Edits to a minibinder against a chlamydial chaperone

The target is a type III secretion system chaperone from Chlamydiia.

Target sequence: MPAHTFESLLRELSEKIQLPLESSSNNNISLKLKDNEVVLQKDSKQPFLIISFEIAEIPIGRYRENLLREALKFNALNQLHAGVFAFSKKEQKLILFEMLPFSDISADQVFSIMQLLSEKVSLWKEALNRGNTPMIDPSSQARSGGGIFGIRP

Starting binder: SREEREAERAERYFKDVFQKFIRGEMSEEEVEKELLKYYKEFERLIEYLLKHGFKIPKYLYFFYYFILKQ

This is the structural model for those sequences.
């Protein structure tokens, strides 16, 4: 059954995961999913649920601009895969997120997407900790220490 | 229709912004400035695509999130 509101989605999701979920005053909820924190958020302008995970802080500079360019290229090449790489300028963090119309989703689908994205986030955190960027082809040089482009779970 | 023509112009414009950014012809700051300057047109493009059931390209979602998290 599709969720109709953020509140009804949270209620159904709470029942599914057997944890109380309460939205904050700004229509946000954070929860821990294994080793990653996910934020569920109601968009203020469009009827979207936003599911987001923080991956890593990337400080301002040329590396960041190159990383964002590669993220946009990767997003364009992977339209069918769940997850959109994004950037939070406020927190200076690389993000993996999904934006879903409320009319099209259920709590089961949201939970499945959260788990899928969490697995991708873990892979990315691990790769970045090793100094690799395997999901983003190196734009500054050919065939650097980057990993395989477009990996799917 | 008038709505369709407006959406086509906006799509061409934001696709051009995307292309310039990935080619290195625009900086991150310049992209932000253009998106904020034309935010109404951007928002109307998103609404148009949703209204007519068109698939929204991920680069537009990237831009949307990028503005949202200013």
């Amino acid at each position: 059954m599709p969720a109709h509101t953020f509140e009804s989605l949270l209620r159904e999701l709470s029942e599914k995961i057997q944890l109380p979920l309460e939205s904050s005053s700004n229509n946000n909820i954070s929860l821990k999913l294994k080793d990653n924190e996910v934020v569920l958020q109601k968009d203020s302008k469009q009827p979207f649920l936003i599911i987001s995970f923080e991956i890593a802080e990337i400080p301002i500079g040329r590396y960041r601009e190159n990383l964002l360019r590669e993220a946009l290229k990767f997003n364009a090449l992977n339209q069918l895969h769940a997850g959109v790489f994004a950037f939070s300028k406020k927190e200076q963090k690389l993000i993996l997120f999904e934006m879903l119309p409320f009319s099209d989703i259920s709590a089961d689908q949201v939970f499945s997407i959260m788990q899928l994205l969490s697995e991708k986030v873990s892979l990315w955190k691990e790769a970045l900790n090793r100094g690799n960027t395997p999901m983003i082809d190196p734009s500054s040089q050919a065939r650097s220490g980057g990993g395989i482009f477009g990996i799917r779970p | 229709s008038r709505e369709e023509r407006e959406a086509e112009r906006a799509e061409r414009y934001f696709k051009d912004v995307f292309q310039k950014f990935i080619r290195g012809e625009m900086s991150e700051e310049e992209v932000e400035k253009e998106l904020l300057k034309y935010y109404k047109e951007f928002e109307r493009l998103i609404e148009y695509l949703l209204k007519h059931g068109f698939k929204i390209p991920k680069y537009l979602y990237f831009f949307y999130y990028f503005i949202l998290k200013q």

Every structure and outcome here is a computed prediction, not a laboratory measurement.

The first variant makes the edit S27A in a binder loop, where the serine only brushes target Glu65 and Arg69. With it, the binder is predicted to track the starting design closely. Alanine brushes the same residues, so the hydroxyl probably adds little. The starting design remains the template, the best design so far, on which each variant is built.

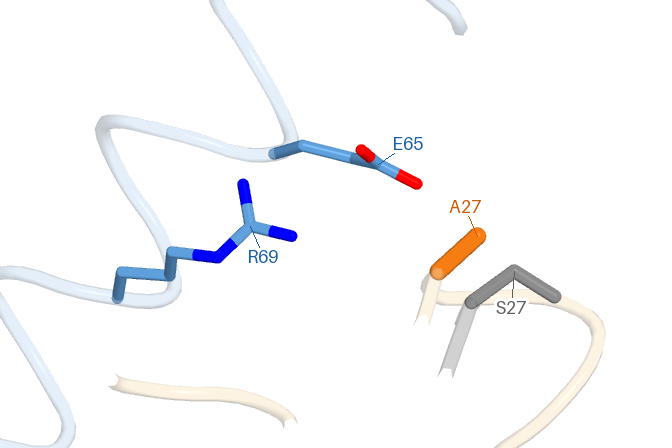
S27A near target Glu65 and Arg69, with the old side chain gray, the new one orange and target residues blue. Dashes in these pictures mark polar contacts in a single prediction; some don't hold up in repeat predictions, and the text doesn't count them.

E32A/L50M alters the binder's second helix, where Glu32 forms a salt bridge with target Lys89 and Leu50 rests on target Phe48. Modeling suggests that the binder loses affinity, and the template stays. Ala32 hardly reaches Lys89, while Met50 keeps Phe48 and adds target Gln46. Losing the polar contact is a plausible cause, though the edits are not separated.

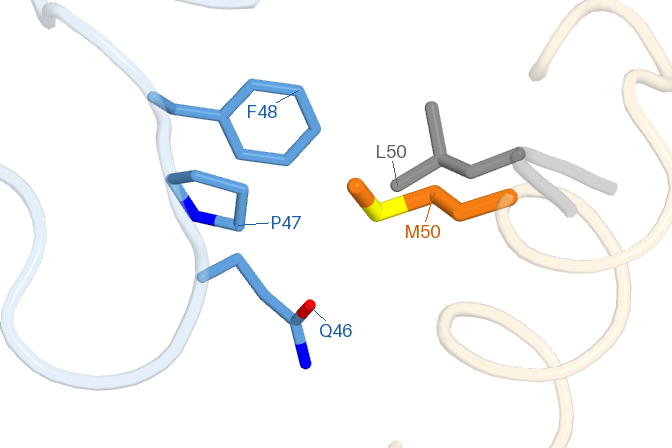
L50M with target Gln46, Pro47 and Phe48.

L68Y replaces a leucine in the binder's third helix that has no lasting contact with the target. The edit greatly strengthens predicted binding and enters the template. The tyrosine lies against target Lys45, and binder Ile56 and Tyr61 pick up target Phe48. The longer side chain probably reaches surface that leucine could not, since a ring can pack along a lysine's hydrocarbon stem.

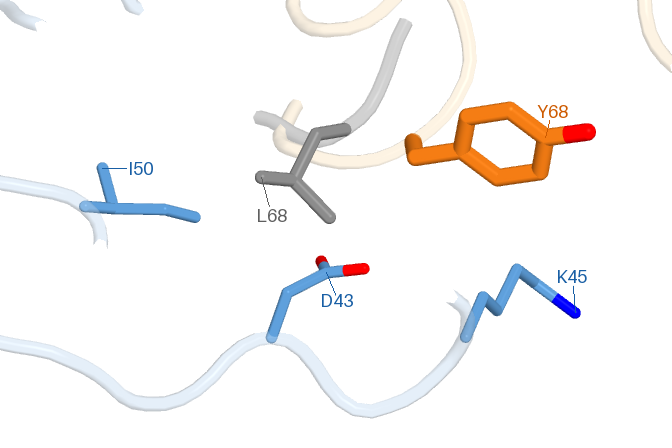
L68Y with target Asp43, Lys45 and Ile50.

Y61W enlarges a third-helix ring that sits on target Phe48, Phe97 and Met99. With it included, the binder is expected to outbind the template, so the edit is carried forward. Tryptophan keeps Phe48 and Met99 and exchanges Phe97 for Val84. Its broader face may better cover these hydrophobic strand residues.

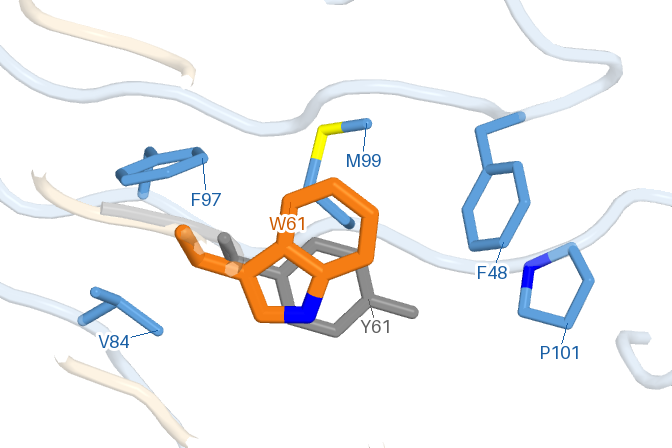
Y61W with target Phe48, Val84, Phe97 and Met99.

S27E/F62I changes the peripheral loop serine together with binder Phe62, which packs against target Leu72, Phe85 and Ala86. Modeled affinity falls sharply, and neither edit is kept. Glu27 pairs with target Arg69 but sits near the like-charged Glu65. Ile62 holds Leu72 and shifts from Phe85 and Ala86 to Asn75 and Val84. Either edit could be responsible, but a branched side chain may fit poorly where a flat ring lay.

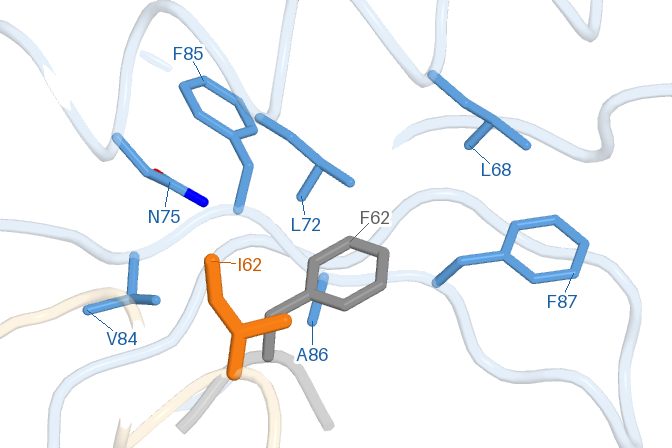
F62I with target Leu72, Asn75, Val84, Phe85 and Ala86.

W61Y/F62K restores tyrosine where binder Trp61 covers target Phe48, Val84 and Met99, and puts lysine in place of Phe62, between the target's helix and strand. The pair severely weakens predicted binding and is dropped. No reliable bound arrangement emerges, so there are no contacts to read. Because Tyr61 served in earlier templates, the likelier cause is a charge in the hydrophobic site at position 62.

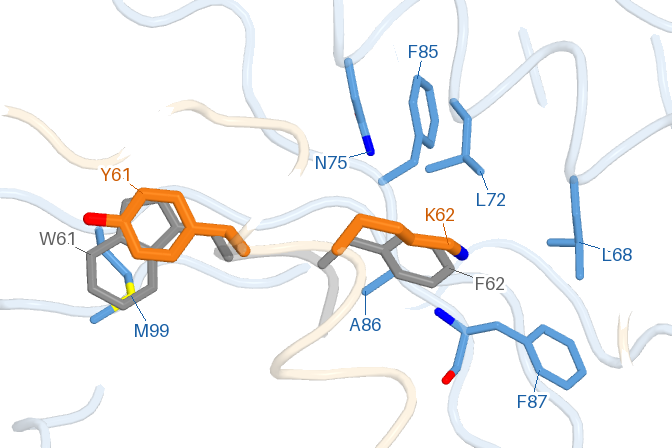
W61Y/F62K with target Leu68, Leu72, Phe85, Ala86 and Met99.

F66A/Y68M removes two third-helix rings, Phe66 against target Lys89 and Tyr68 against target Lys45. This binder is predicted to keep pace with the template, which stays. Ala66 has no stable contact, Met68 only grazes target Ser44 and Lys45, and binder Lys69 gains a hydrogen bond to target Gln41. Neither ring seems indispensable here, and the contacts do not explain why methionine suffices when tyrosine so outdid leucine.

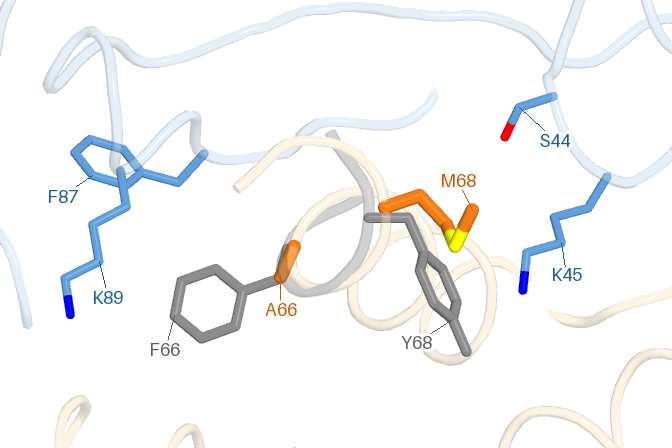
F66A/Y68M with target Ser44, Lys45, Phe87 and Lys89.

E32T shortens the binder glutamate that pairs with target Lys89. Modeling suggests that the binder retains its affinity, and the template is unchanged. Threonine forms a hydrogen bond to the same lysine. A polar partner may therefore be enough without a full charge, which also fits the earlier result with alanine.

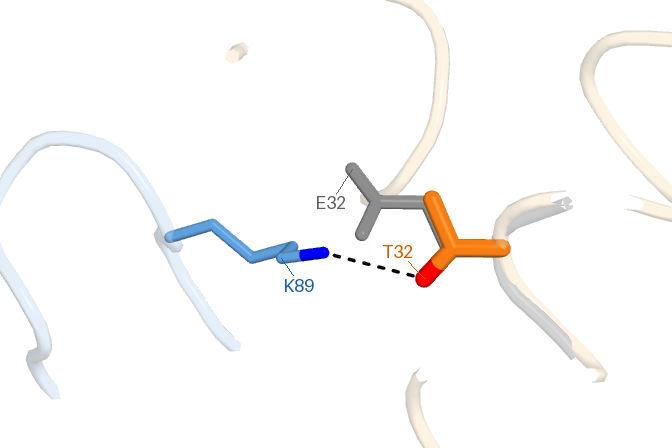
E32T with target Lys89.

P57E replaces a proline in the loop before the binder's third helix, in light contact with target Gln79. The edit weakens predicted binding and is set aside. Glutamate merely skims target Asn78, while neighboring binder Lys58 loses its hydrogen bond to that residue's backbone and rearranges around Gln79. Proline's rigidity may help position the lysine.

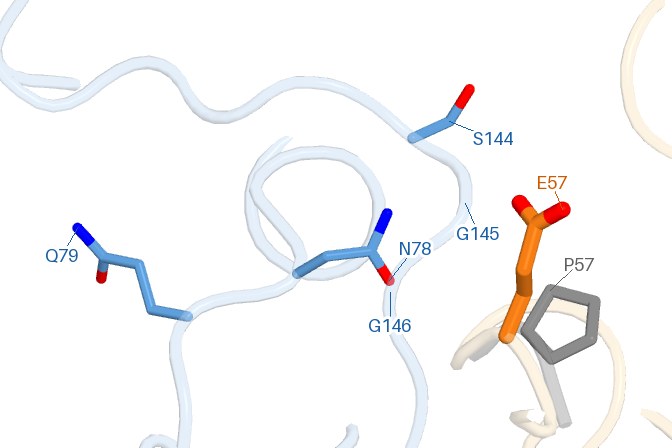
P57E with target Asn78 and Gln79.

F66D puts a small acid where binder Phe66 leans on target Lys89. The resulting binder is expected to underperform the template, which stays. Asp66 hydrogen-bonds to target Ser88 and the backbone of Lys89 and Lys90, but binder Glu43 loses its salt bridge to target Lys45, and Trp61 leaves target Phe48. The new bonds may not repay those losses and the cost of stripping water from a carboxylate.

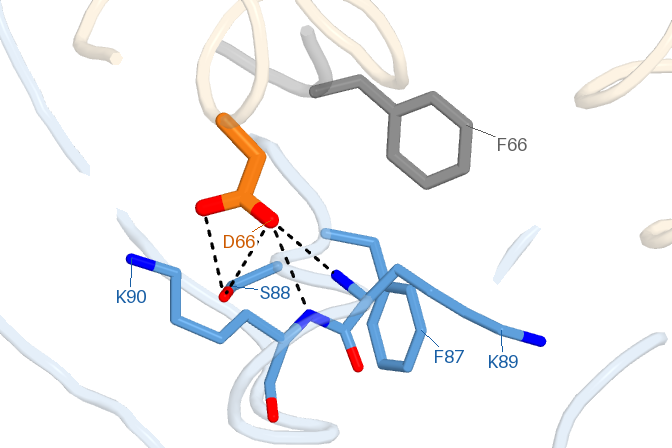
F66D with target Phe87, Ser88, Lys89 and Lys90.

Y65K replaces a third-helix ring that spans target Ala86, Phe87, Ser88, Ile95 and Phe97. In the model, the binder loses affinity, so the edit is discarded. Lysine still touches Ala86, Ile95 and Phe97 but gives up the others, and binder Tyr64 lets go of target Asp43. A thin, charged chain probably covers this largely hydrophobic sheet less well.

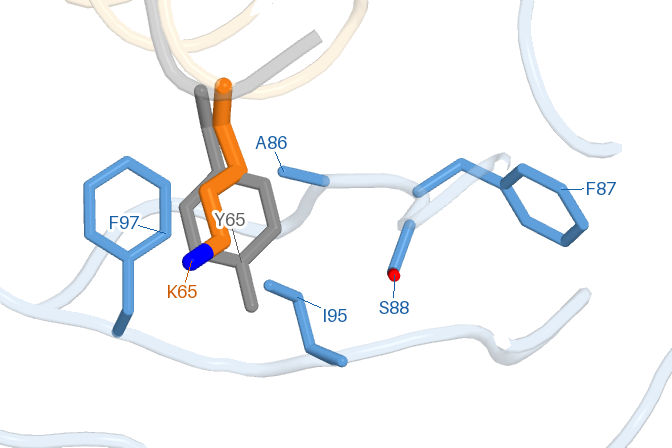
Y65K with target Ala86, Phe87, Ser88, Ile95 and Phe97.

Y64A trims the adjacent binder tyrosine, which hydrogen-bonds to target Asp43 and packs on it and Met99. The edit greatly weakens predicted binding and is not kept. Alanine makes no lasting contact, and binder Trp61 and Lys69 slip off target Phe48 and Ile50, respectively. The tyrosine probably supplies both a polar anchor and bulk that steadies the helix on the target.

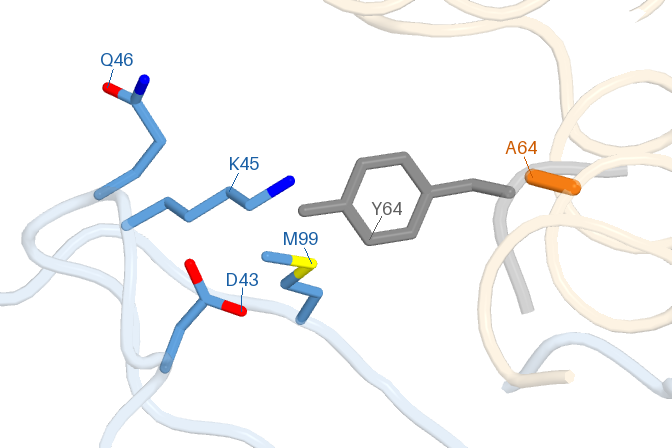
Y64A with target Asp43, Lys45, Gln46 and Met99.

F18Y/F66D adds a hydroxyl to first-helix Phe18, which touches target Leu72, and again swaps Phe66, against target Lys89, for aspartate. With both included, the binder is predicted to outbind the template, and both are carried forward. Asp66 repeats its hydrogen bonds. Tyr18 keeps Leu72 and, along with binder Lys15 and Gln19, now meets Phe149 in the target's tail. Since F66D alone fared worse, F18Y makes the difference in this background, perhaps by recruiting that tail.

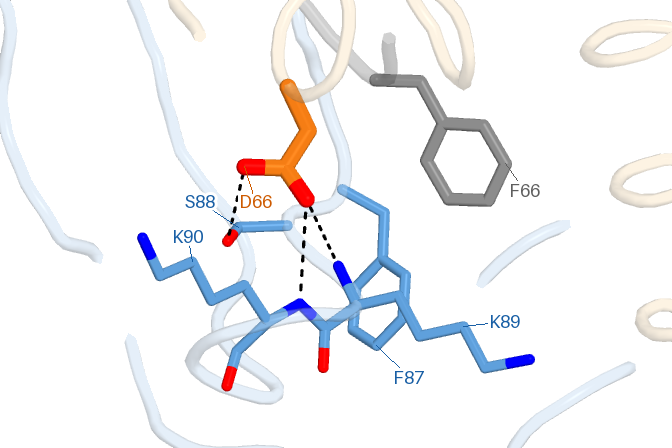
F66D with target Phe87, Ser88, Lys89 and Lys90.

F62Y adds a hydroxyl to binder Phe62, now nestled among target Leu68, Ala71, Leu72, Phe85, Ala86 and Phe87, with a backbone hydrogen bond to Phe87. Modeling suggests a large loss of affinity, and the template stands. Tyrosine retains only the packing on Leu68, Leu72 and Phe87. The pocket seems too snug and nonpolar for a hydroxyl, and together with the isoleucine and lysine variants this suggests a specific fit for phenylalanine.

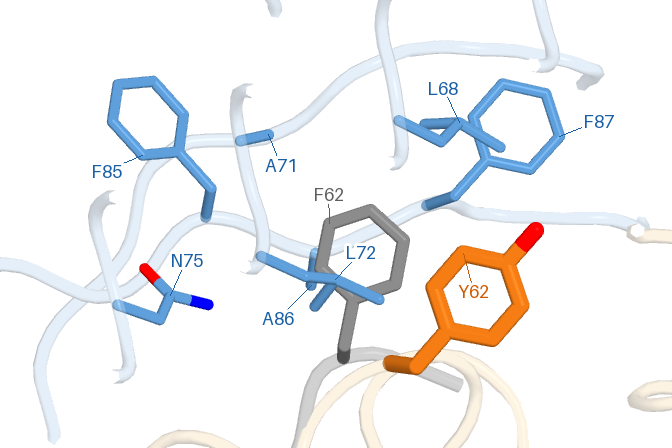
F62Y with target Leu68, Ala71, Leu72, Phe85, Ala86 and Phe87.

E28L/Y65K changes second-helix Glu28, which forms a salt bridge with target Arg64 and packs on Glu65 and Leu68, along with binder Tyr65 on the target's sheet. The pair sharply weakens predicted binding and is dropped. Leu28 gains target Phe87 but loses the salt bridge. Lys65 pairs with target Glu54 and Glu91, abandoning Ile50, Ala86, Phe97 and Met99. The new charge pairs apparently cannot replace that packing, though the share due to E28L is unknown.

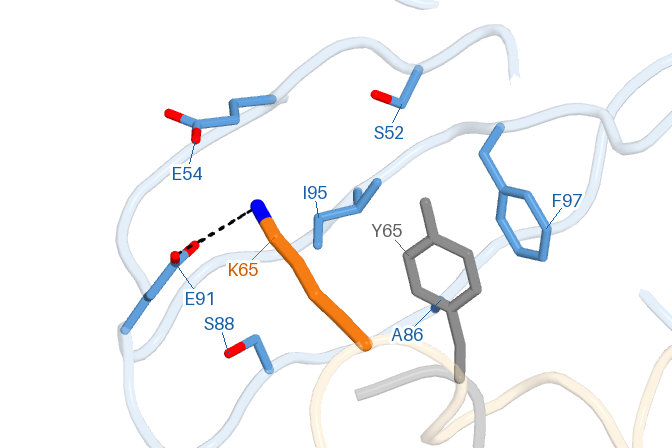
Y65K with target Glu54, Ala86, Glu91, Ile95 and Phe97.

K69F replaces the lysine near the binder's C terminus that hydrogen-bonds to target Gln41. With it, the binder is expected to match the template closely, and the edit is not adopted. Phenylalanine packs on target Asp43, Ile50, Phe97 and Met99 and keeps a backbone bond to Gln41. However, binder Tyr65 loses Ile50, and binder Tyr68 loses its hydrogen bond to Asp43, so gains and losses may cancel.

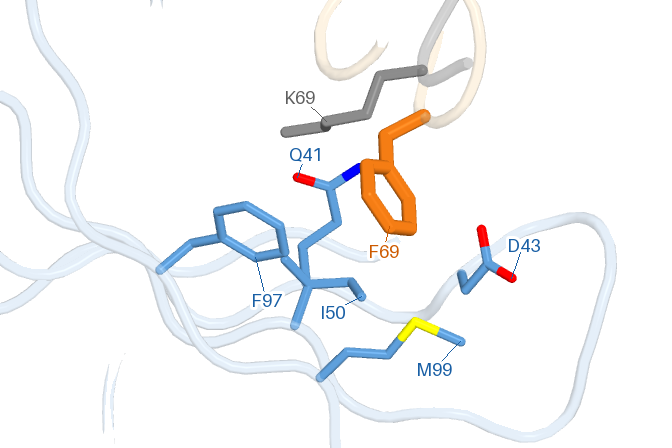
K69F with target Gln41, Asp43, Ile50, Phe97 and Met99.

E28K/Y59A reverses the binder charge facing target Arg64 and removes a third-helix ring that rests on target Phe149. Modeled affinity drops steeply, and the template stays. The complex cannot be placed with confidence. Repulsion from Arg64 and a looser hold on the tail are both plausible, and this variant cannot distinguish them.

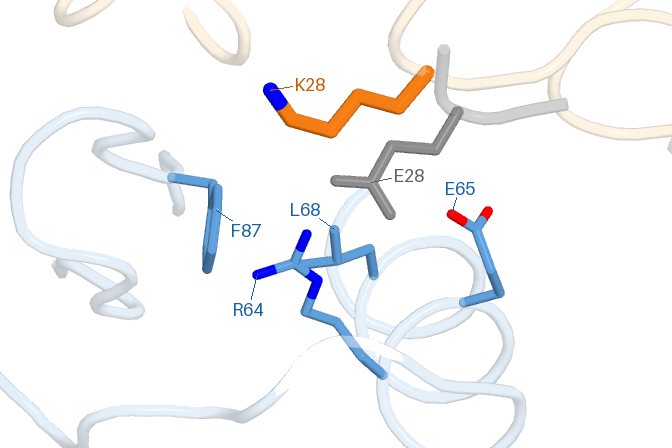
E28K with target Arg64, Glu65, Leu68 and Phe87.

The best design overall carries F18Y/Y61W/F66D/L68Y. It is predicted to bind far better than the starting design, with a confidently modeled interface.

Final binder: SREEREAERAERYFKDVYQKFIRGEMSEEEVEKELLKYYKEFERLIEYLLKHGFKIPKYLWFFYYDIYKQ

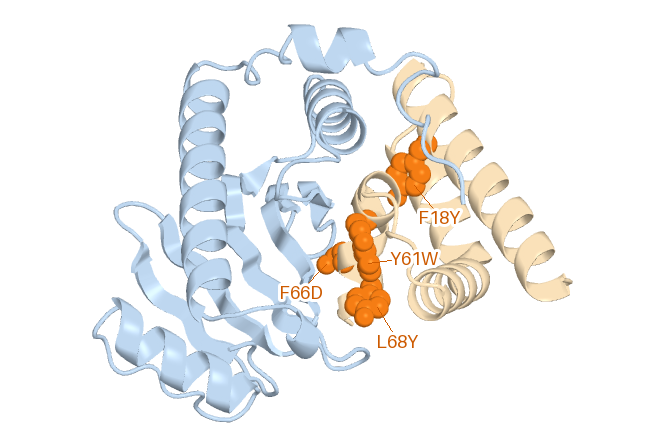
The final complex, with the target pale blue, the binder pale orange and side chains that differ from the start as orange spheres.

The predictions favor a binder that lays aromatic side chains across this target's hydrophobic helix and sheet. Binder position 62 wants phenylalanine in the pocket by target Leu68, Leu72 and Ala86. Tryptophan at 61 and tyrosine at 65 cover the strands around target Phe97 and Met99. Tyrosine is also favored at 18, toward target Phe149, and at 68, toward target Lys45, though methionine may serve there. Tyr64 is worth keeping, although its contacts come from an earlier template and do not persist in the final model.

Around this core, the predictions favor Pro57 before Lys58, a polar residue at 32 facing target Lys89 and, less certainly, glutamate at 28 facing target Arg64. Alanine at 27 and phenylalanine at 69 are tolerated, while Asp66 is supported only alongside Tyr18. They argue against putting a hydroxyl or charge at 62, shrinking 64 to alanine, or trading the ring at 65 for lysine.